Scientist: The target is an acyl-CoA thioesterase from Gammaproteobacteria: MNDLNARFPVVISQDLVWGDMDAFAHINNTVYFRYFEDVRIEYFKRIKVLEYMNRTQVGPILASARCDFRAPLTFPDRIQVGTIATDFEAKRFTMKYEVHSEGLGKVAAKGEGTIVYYDYANKRSCEIPAEILASIKTLQTDYA

The starting minibinder is: RKIRRMELRDDNGEAVIVKLFYEDGEVLEFILSGDEIKEANGNEDVEELVEDLKEILDIFKSRL

A model of the two together, with the target as the first chain:
């Protein structure tokens, strides 16, 4: 738990939802991508991505996602999900994720996704706005 | 059997490519387009995966 906050600029916590378990009494593998989505949206809120997109019609698109499953999650439990942006290119960057289980006391999953910047008005990819890059740098000042 | 990794990739907004990597080393690939699910390289029982594959399509709907 403490380690996650030292490695990730944005961390959210939630209780597992019983209804997200499948017939094998583990959280369904697809639900982990919703855990990533939730922390990604919180990250975007902090760097004003949604505000910028509403104003300019320029915003991110999730081009790919991956989850590596390390230990199954079972209700009841509480998890923490962290994310960090890395591997910056002109038009894209990677977001990395970790899911930590309080009940297991360890990382249960790791993930990543590729974010491509997009101009919705012109329907084409575009460079990451300088304003967005500056906000990311500010948020991640103390992180590797 | 257990999945060790799941990979999802948007195919120009027209489909989602899904790869399932099992702990035994098998890899299955699916192409999800609209409501249609096509298995690219295996004979796994698609019916057991249908609900999971539908949830994957929802992940990409918001595009964020």
């Amino acid at each position: 738990m403490n380690d996650l906050n030292a490695r990730f600029p944005v961390v959210i916590s939630q209780d597992l939802v019983w209804g997200d378990m499948d017939a094998f009494a583990h959280i369904n593998n697809t639900v982990y991508f919703r855990y990533f989505e939730d922390v990604r949206i919180e990250y975007f809120k902090r760097i004003k991505v949604l505000e910028y997109m509403n104003r300019t019609q320029v915003g991110p698109i999730l081009a790919s996602a991956r989850c590596d499953f390390r230990a199954p999650l079972t209700f009841p439990d509480r998890i923490q999900v962290g994310t960090i942006a890395t591997d910056f290119e002109a038009k894209r960057f990677t977001m990395k994720y970790e899911v930590h289980s309080e009940g297991l006391g360890k990382v249960a999953a790791k993930g990543e996704g590729t974010i491509v910047y997009y101009d919705y008005a012109n329907k084409r990819s575009c460079e990451i706005p300088a304003e967005i890059l500056a906000s990311i740098k500010t948020l991640q000042t103390d992180y590797a | 059997r257990k999945i060790r990794r799941m990979e999802l990739r948007d195919d120009n907004g027209e489909a989602v490519i899904v790869k399932l990597f099992y702990e035994d080393g098998e890899v299955l690939e699916f192409i999800l387009s609209g409501d249609e699910i096509k298995e690219a390289n295996g004979n796994e029982d698609v019916e057991e995966l249908v609900e999971d594959l539908k949830e994957i399509l929802d992940i990409f709907k918001s595009r964020l």

Colleague: All structures and binding outcomes here are computed predictions, not measurements.

Scientist: The binder's Ile56, in its helix, touches the target's Thr30, while its loop residue Ala40 has no lasting contact. Tighter or looser binding after Ala40 to Leu and Ile56 to Leu?

Colleague: Tighter, by prediction, so this becomes the template, the best design so far and the base for further replacements. Leu56 keeps Thr30 and also reaches the target's Phe33, while Leu40 stays off the interface. Leucine's shape may suit that aromatic ring better, though the replacements aren't tested separately.

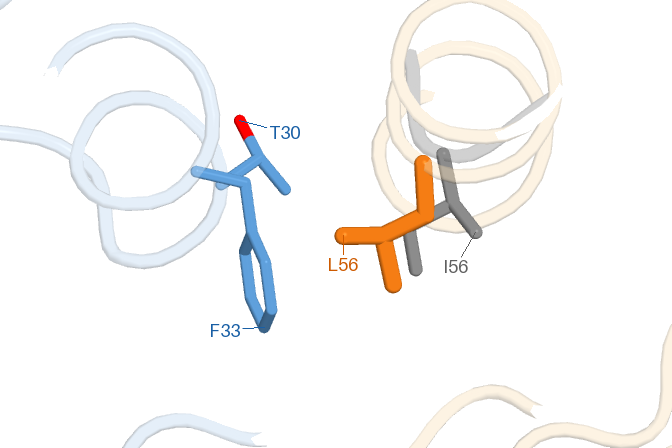
Ile56 to Leu by the target's Thr30 and Phe33, with the old side chain gray, the new one orange and target residues blue. Only one of the repeated predictions is pictured each time, with dashes for its possible hydrogen bonds; the text goes by what most predictions agree on, which may be fewer bonds.

Scientist: On the binder's first strand, Arg4 shares a backbone hydrogen bond with the target's Phe69, and Arg5 lies against the target's Arg66 while forming a salt bridge with Asp68. What would you anticipate from Arg4 to Met and Arg5 to Trp?

Colleague: A large decline in predicted binding. Met4 keeps the backbone bond and Trp5 touches both neighbors, but the salt bridge is gone. That charge pair probably outweighs any relief from repulsion by Arg66.

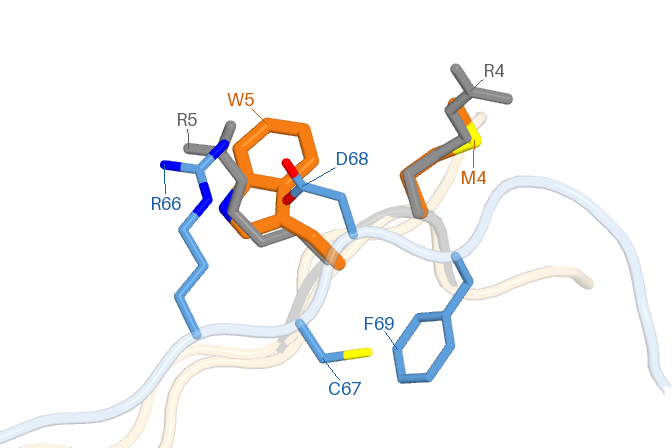
Arg5 to Trp and Arg4 to Met, beside target residues Arg66 through Phe69.

Scientist: The binder's Leu8 touches the target's Phe33 and pairs with the backbone of Ala65. From the binder's helix, Phe60 covers the target strand from Leu62 through Ala65. Would Leu8 to Pro, Phe60 to Leu and Arg5 to Tyr tighten or loosen the grip?

Colleague: Loosen it drastically, the prediction says. No reliable bound arrangement emerges, so there are no new contacts to read. Proline lacks an amide hydrogen and plausibly disrupts the strand pairing, but the other replacements may share the blame.

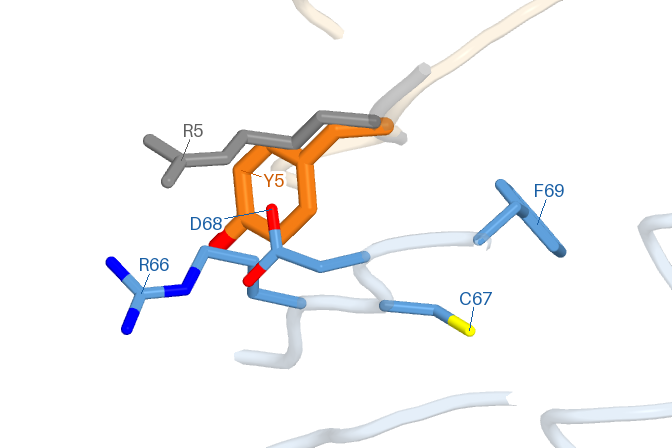
Arg5 to Tyr, laid onto the template's pose near target residues Arg66 through Phe69.

Scientist: The binder's Glu7 rests against the target's Arg66, and its helical Glu55 touches the target's Thr30 and pairs with the charge of Arg34. Would a variant with Glu7 to Gln, Glu55 to Phe and Phe60 to Arg bind weaker than the template, or stronger?

Colleague: Far weaker, as modelled. Gln7 still meets Arg66, but Phe55 finds no stable partner and Arg60 only grazes the target's Glu37 and Leu62. Losing both a salt bridge and broad aromatic packing likely loosens the helix's hold.

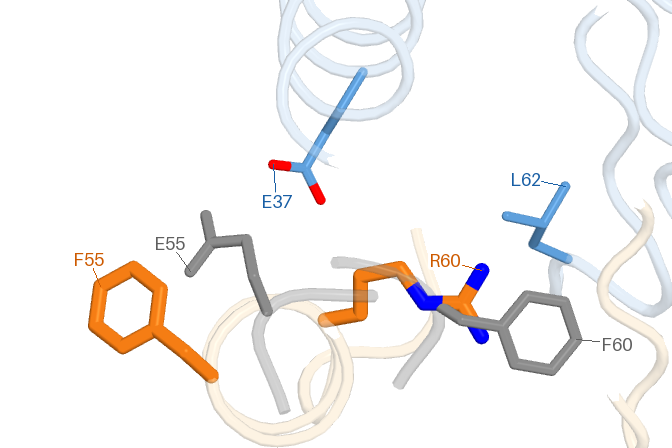
Phe60 to Arg and Glu55 to Phe, with the target's Glu37 and Leu62 and the old binder laid onto the new pose.

Scientist: Ile3, in a binder loop, leans on the target's Phe69. With Ile3 to Leu and Arg5 to Met, would you call the result a stronger or weaker binder?

Colleague: Weaker, by prediction. Leu3 keeps Phe69 and adds the target's Asn29, and Met5 still lies along the target's Arg66 and Asp68. Methionine mimics arginine's long stem without its charge, which again points to the missing salt bridge.

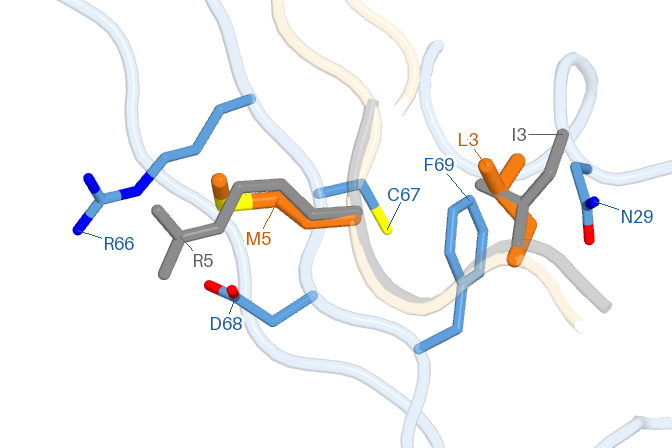
Arg5 to Met and Ile3 to Leu, with the target's Asn29 and Arg66 through Phe69.

Scientist: Met6, on the binder's first strand, nestles among the target's Asn29, Phe33 and Phe69 and bonds to the backbone of Cys67. Tighter or looser after Arg5 to His and Met6 to Asn?

Colleague: Much looser is the prediction, with no trustworthy placement on the target. A short polar asparagine probably suits those aromatic rings poorly, and the mostly neutral histidine is a poor stand-in for arginine.

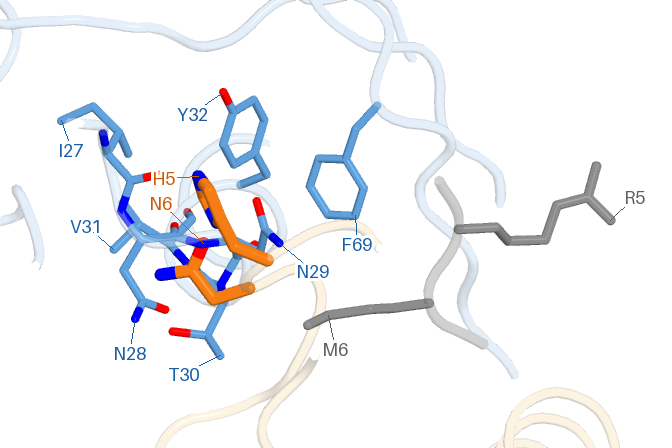
Met6 to Asn and Arg5 to His, laid onto the template's pose, with the target's Ile27 through Tyr32 and Phe69.

Scientist: Back to the binder's Glu7, against the target's Arg66, and its Phe60, spread over the target strand. What do you anticipate from Glu7 to Thr and Phe60 to Leu?

Colleague: A steep decline in computed binding. Thr7 retains Arg66, but Leu60 reaches only the target's Leu62. Hydrophobicity alone seems insufficient without the ring's breadth, although losing glutamate's charge beside Arg66 could also matter.

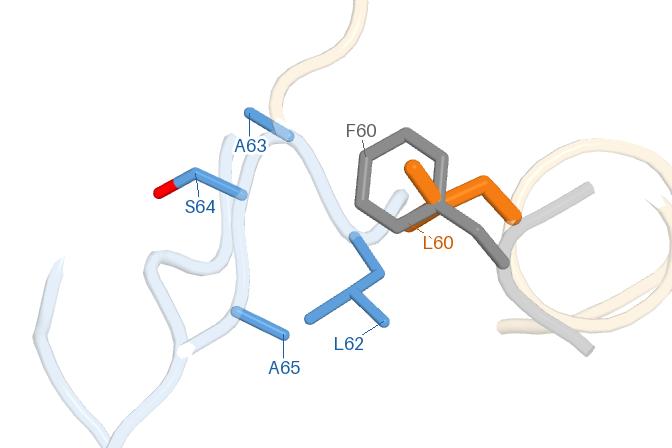
Phe60 to Leu, by target residues Leu62 through Ala65.

Scientist: The binder's last residue, Leu64, sits among the target's Ile41, Phe44, Met53 and Pro60, its backbone hydrogen-bonded to Arg40. Would Leu64 to Arg, with Met6 to Ile at the aromatic patch, tighten or loosen the grip?

Colleague: Neither, likely; predicted binding is about the same, and the template stays. Ile6 keeps the target's Phe33, Phe69 and the Cys67 bond but drops Asn29, while Arg64 holds nothing steadily. Either the terminal contacts are dispensable or Ile6 offsets their loss.

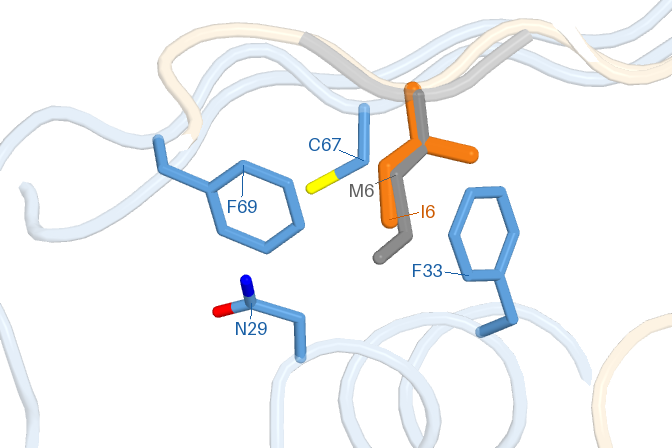
Met6 to Ile, with the target's Asn29, Phe33, Cys67 and Phe69.

Scientist: The binder's Leu56 touches the target's Thr30 and Phe33. If Leu56 to Phe is made, with Leu64 to Ile in that terminal pocket, is the result stronger or weaker?

Colleague: Weaker, as computed. Phe56 keeps the same partners, and Ile64 loses the target's Met53. The binder's Asp52, Ile59 and Phe60 also lose some packing, so the bulkier ring may be nudging the helix out of place.

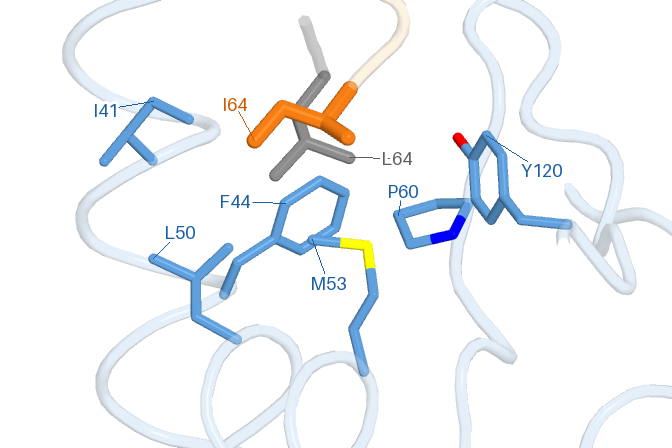
Leu64 to Ile, with the target's Ile41, Phe44, Leu50, Met53, Pro60 and Tyr120.

Scientist: This round changes the binder's Glu55, partner of the target's Arg34, along with the pocket residue. Tighter or looser after Glu55 to Arg and Leu64 to Phe?

Colleague: Neither, really, in the prediction, so neither is kept. Phe64 retains leucine's contacts and adds the target's Leu50. Arg55 still touches the target's Thr30 but forfeits the salt bridge. A gain and a loss may be cancelling.

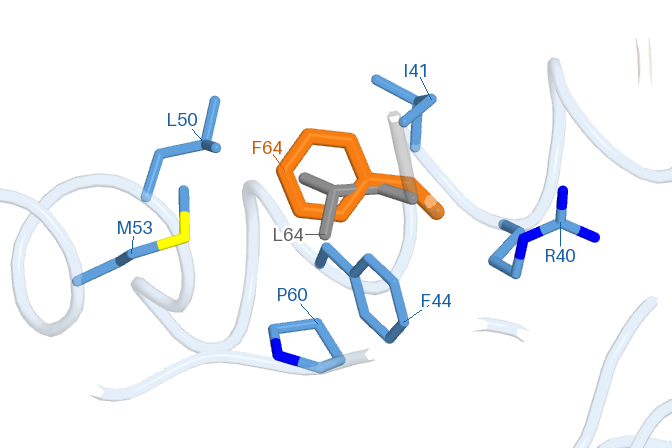
Leu64 to Phe, with the target's Arg40, Ile41, Phe44, Leu50, Met53 and Pro60.

Scientist: What would you anticipate from Arg5 to Phe and Phe60 to Gln, where the binder meets the target's Asp68 and the strand around Leu62?

Colleague: A large predicted decline. Phe5 touches Asp68 with no charge to offer, and Gln60 merely brushes the target's Phe33, Glu37, Arg40 and Leu62. A flexible polar side chain probably cannot replace the flat ring at position 60.

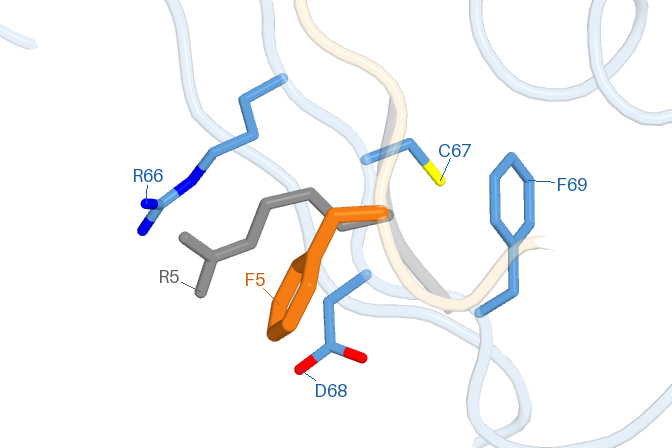
Arg5 to Phe, beside target residues Arg66 through Phe69.

Scientist: Take the binder's leucines on the target's Phe33 and in the terminal pocket. Would Leu56 to Gln and Leu64 to Tyr tighten or loosen the grip?

Colleague: Loosen it, as modelled. Tyr64 makes the same contacts as phenylalanine, but Gln56 loses Phe33, and the binder's Glu55 loses its bridge to the target's Arg34. I suspect the polar glutamine, though tyrosine's hydroxyl could also carry a cost.

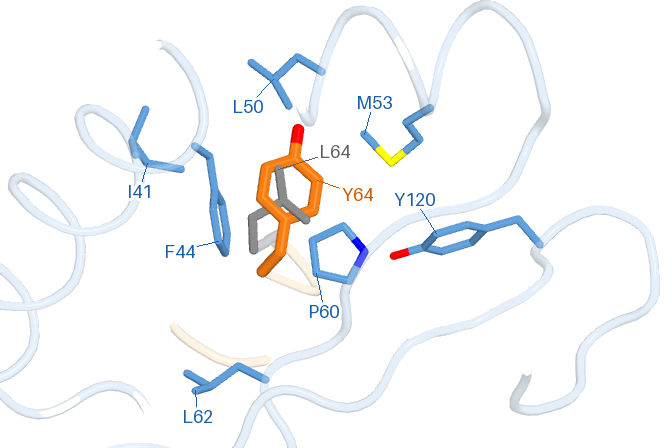
Leu64 to Tyr, with target residues including Ile41, Phe44, Leu50, Met53 and Pro60.

Scientist: Leu32, on the binder's third strand, has no regular target contact, while its Met6 occupies the aromatic patch. Would Met6 to Ile with Leu32 to Val bind weaker than the template, or stronger?

Colleague: Stronger, by prediction, and both enter the template. Ile6 again holds the target's Phe33, Phe69 and Cys67, and Val32 stays clear of the target. Both new residues are beta-branched, which may stabilize their strands, but the contacts alone don't explain the gain.

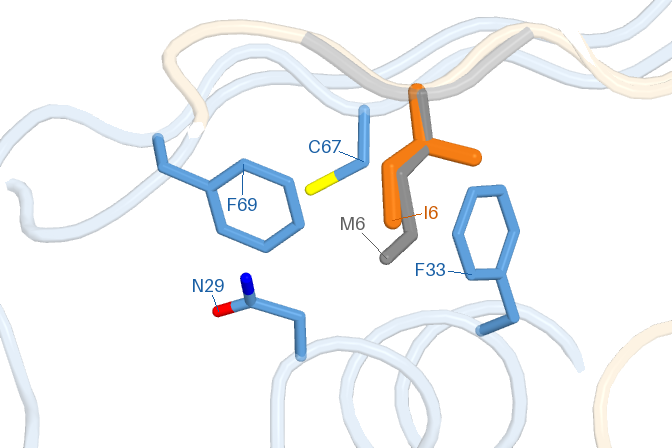
Met6 to Ile, among the target's Asn29, Phe33, Cys67 and Phe69.

Scientist: The binder's Leu64 now touches just the target's Ile41 and Pro60, plus Arg40 through its backbone. Gly34, in a binder loop, and Glu39, on its fourth strand, lack steady contacts. With Gly34 to Glu, Glu39 to Met and Leu64 to Phe, would you call it stronger or weaker?

Colleague: Stronger, as predicted, and all three join the template. Phe64 gives up the Arg40 bond but adds the target's Phe44, Leu50 and Met53. Fuller hydrophobic packing is the likely reason, though Glu34 and Met39, still off the interface, could help indirectly.

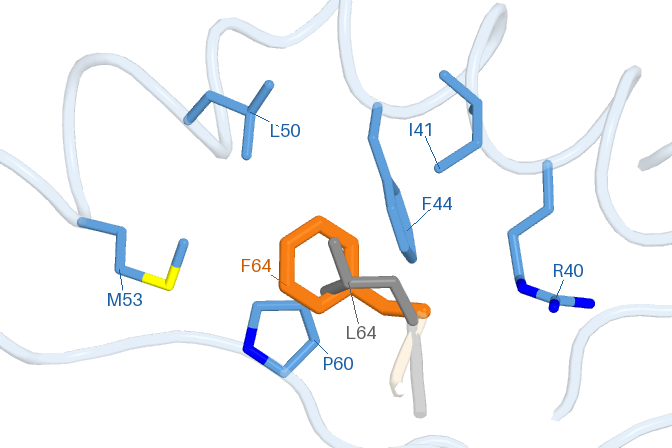
Leu64 to Phe, among the target's Arg40, Ile41, Phe44, Leu50, Met53 and Pro60.

Scientist: With the binder's Phe64 in that pocket and its Leu56 on the target's Thr30 and Phe33, tighter or looser after Leu56 to Lys and Phe64 to Ala?

Colleague: Looser, in the prediction, and the binder shifts. Ala64 leaves the pocket, its backbone bonding to the target's Lys123. Lys56 trades Phe33 for the target's Val31 and approaches Arg34, whose salt bridge disappears. Charge repulsion and an emptied pocket probably both hurt.

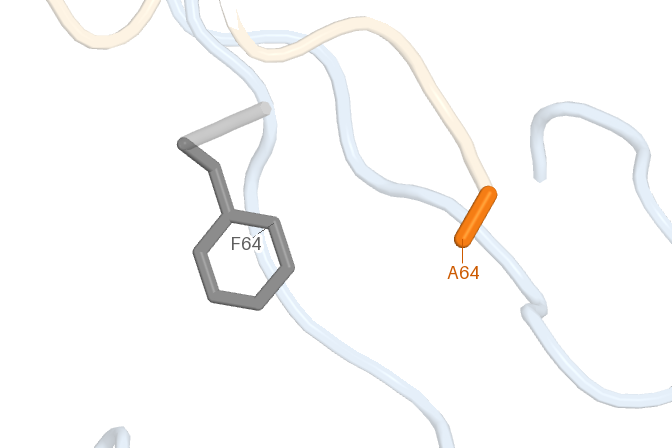
Phe64 to Ala, with the old binder laid onto the new pose and no target residue close enough to draw.

Scientist: Asp58 and Lys61, in the binder's helix, have no persistent target contacts. What do you anticipate from Asp58 to Glu and Lys61 to Leu?

Colleague: A sharp decline in predicted binding. Neither new residue engages the target, yet the binder's Leu8 loses its packing against the target's Phe33 and Ala65, and its Asp52 loses a hydrogen bond to the target's Asn28. The effect seems indirect, and its cause is unclear.

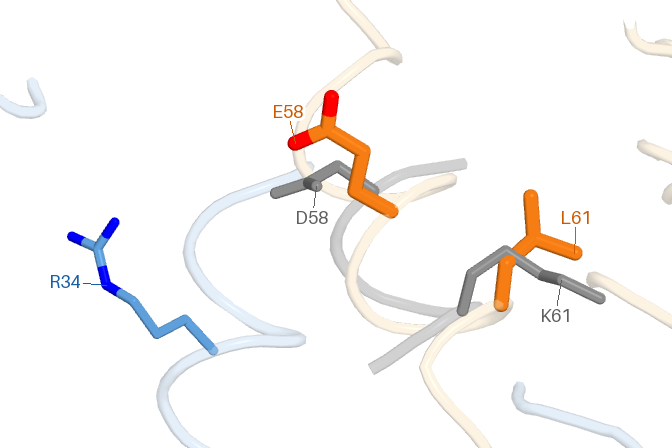
Asp58 to Glu and Lys61 to Leu, with the target's Arg34.

Scientist: Which design comes out best?

Colleague: The one carrying Met6 to Ile, Leu32 to Val, Gly34 to Glu, Glu39 to Met, Ala40 to Leu, Ile56 to Leu and Leu64 to Phe. It has a confidently modelled interface and is predicted to bind far better than the start: RKIRRIELRDDNGEAVIVKLFYEDGEVLEFIVSEDEIKMLNGNEDVEELVEDLKELLDIFKSRF

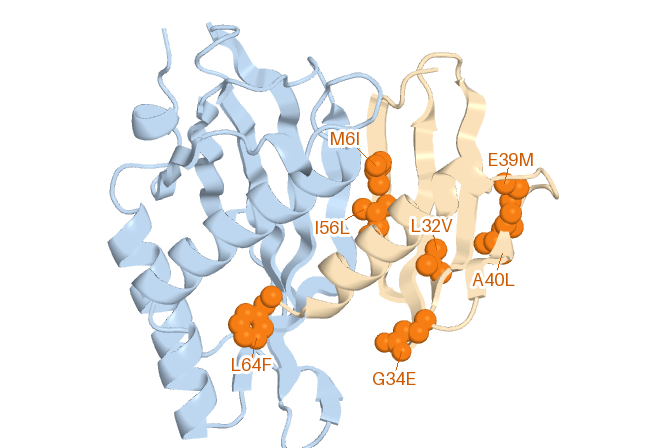
The whole final complex, with the target pale blue, the binder pale orange and side chains that differ from the start as orange spheres.

Scientist: So what does this target want from a binder?

Colleague: The predictions favor a strand whose residues 4, 6, 8 and 10 pair with the target's backbone at Phe69, Cys67, Ala65 and Ala63. That strand offers Arg5 to the target's Asp68, and the hydrophobic Ile6 and Leu8 to the patch around the target's Phe33. On the binder's helix, they favor Leu56 against that same patch, Glu55 opposite the target's Arg34, and a broad Phe60 ring over the target's Leu62 through Ser64. The binder's terminal Phe64 suits the pocket around the target's Phe44, though that position seems more forgiving.

They disfavor proline in the pairing strand, losing the binder's Arg5 or Phe60, polar residues at 6 or 56, and extra bulk at 56. Since the replacements come in groups, each preference is an inference. Even positions without target contacts, such as the binder's 58 and 61, need care.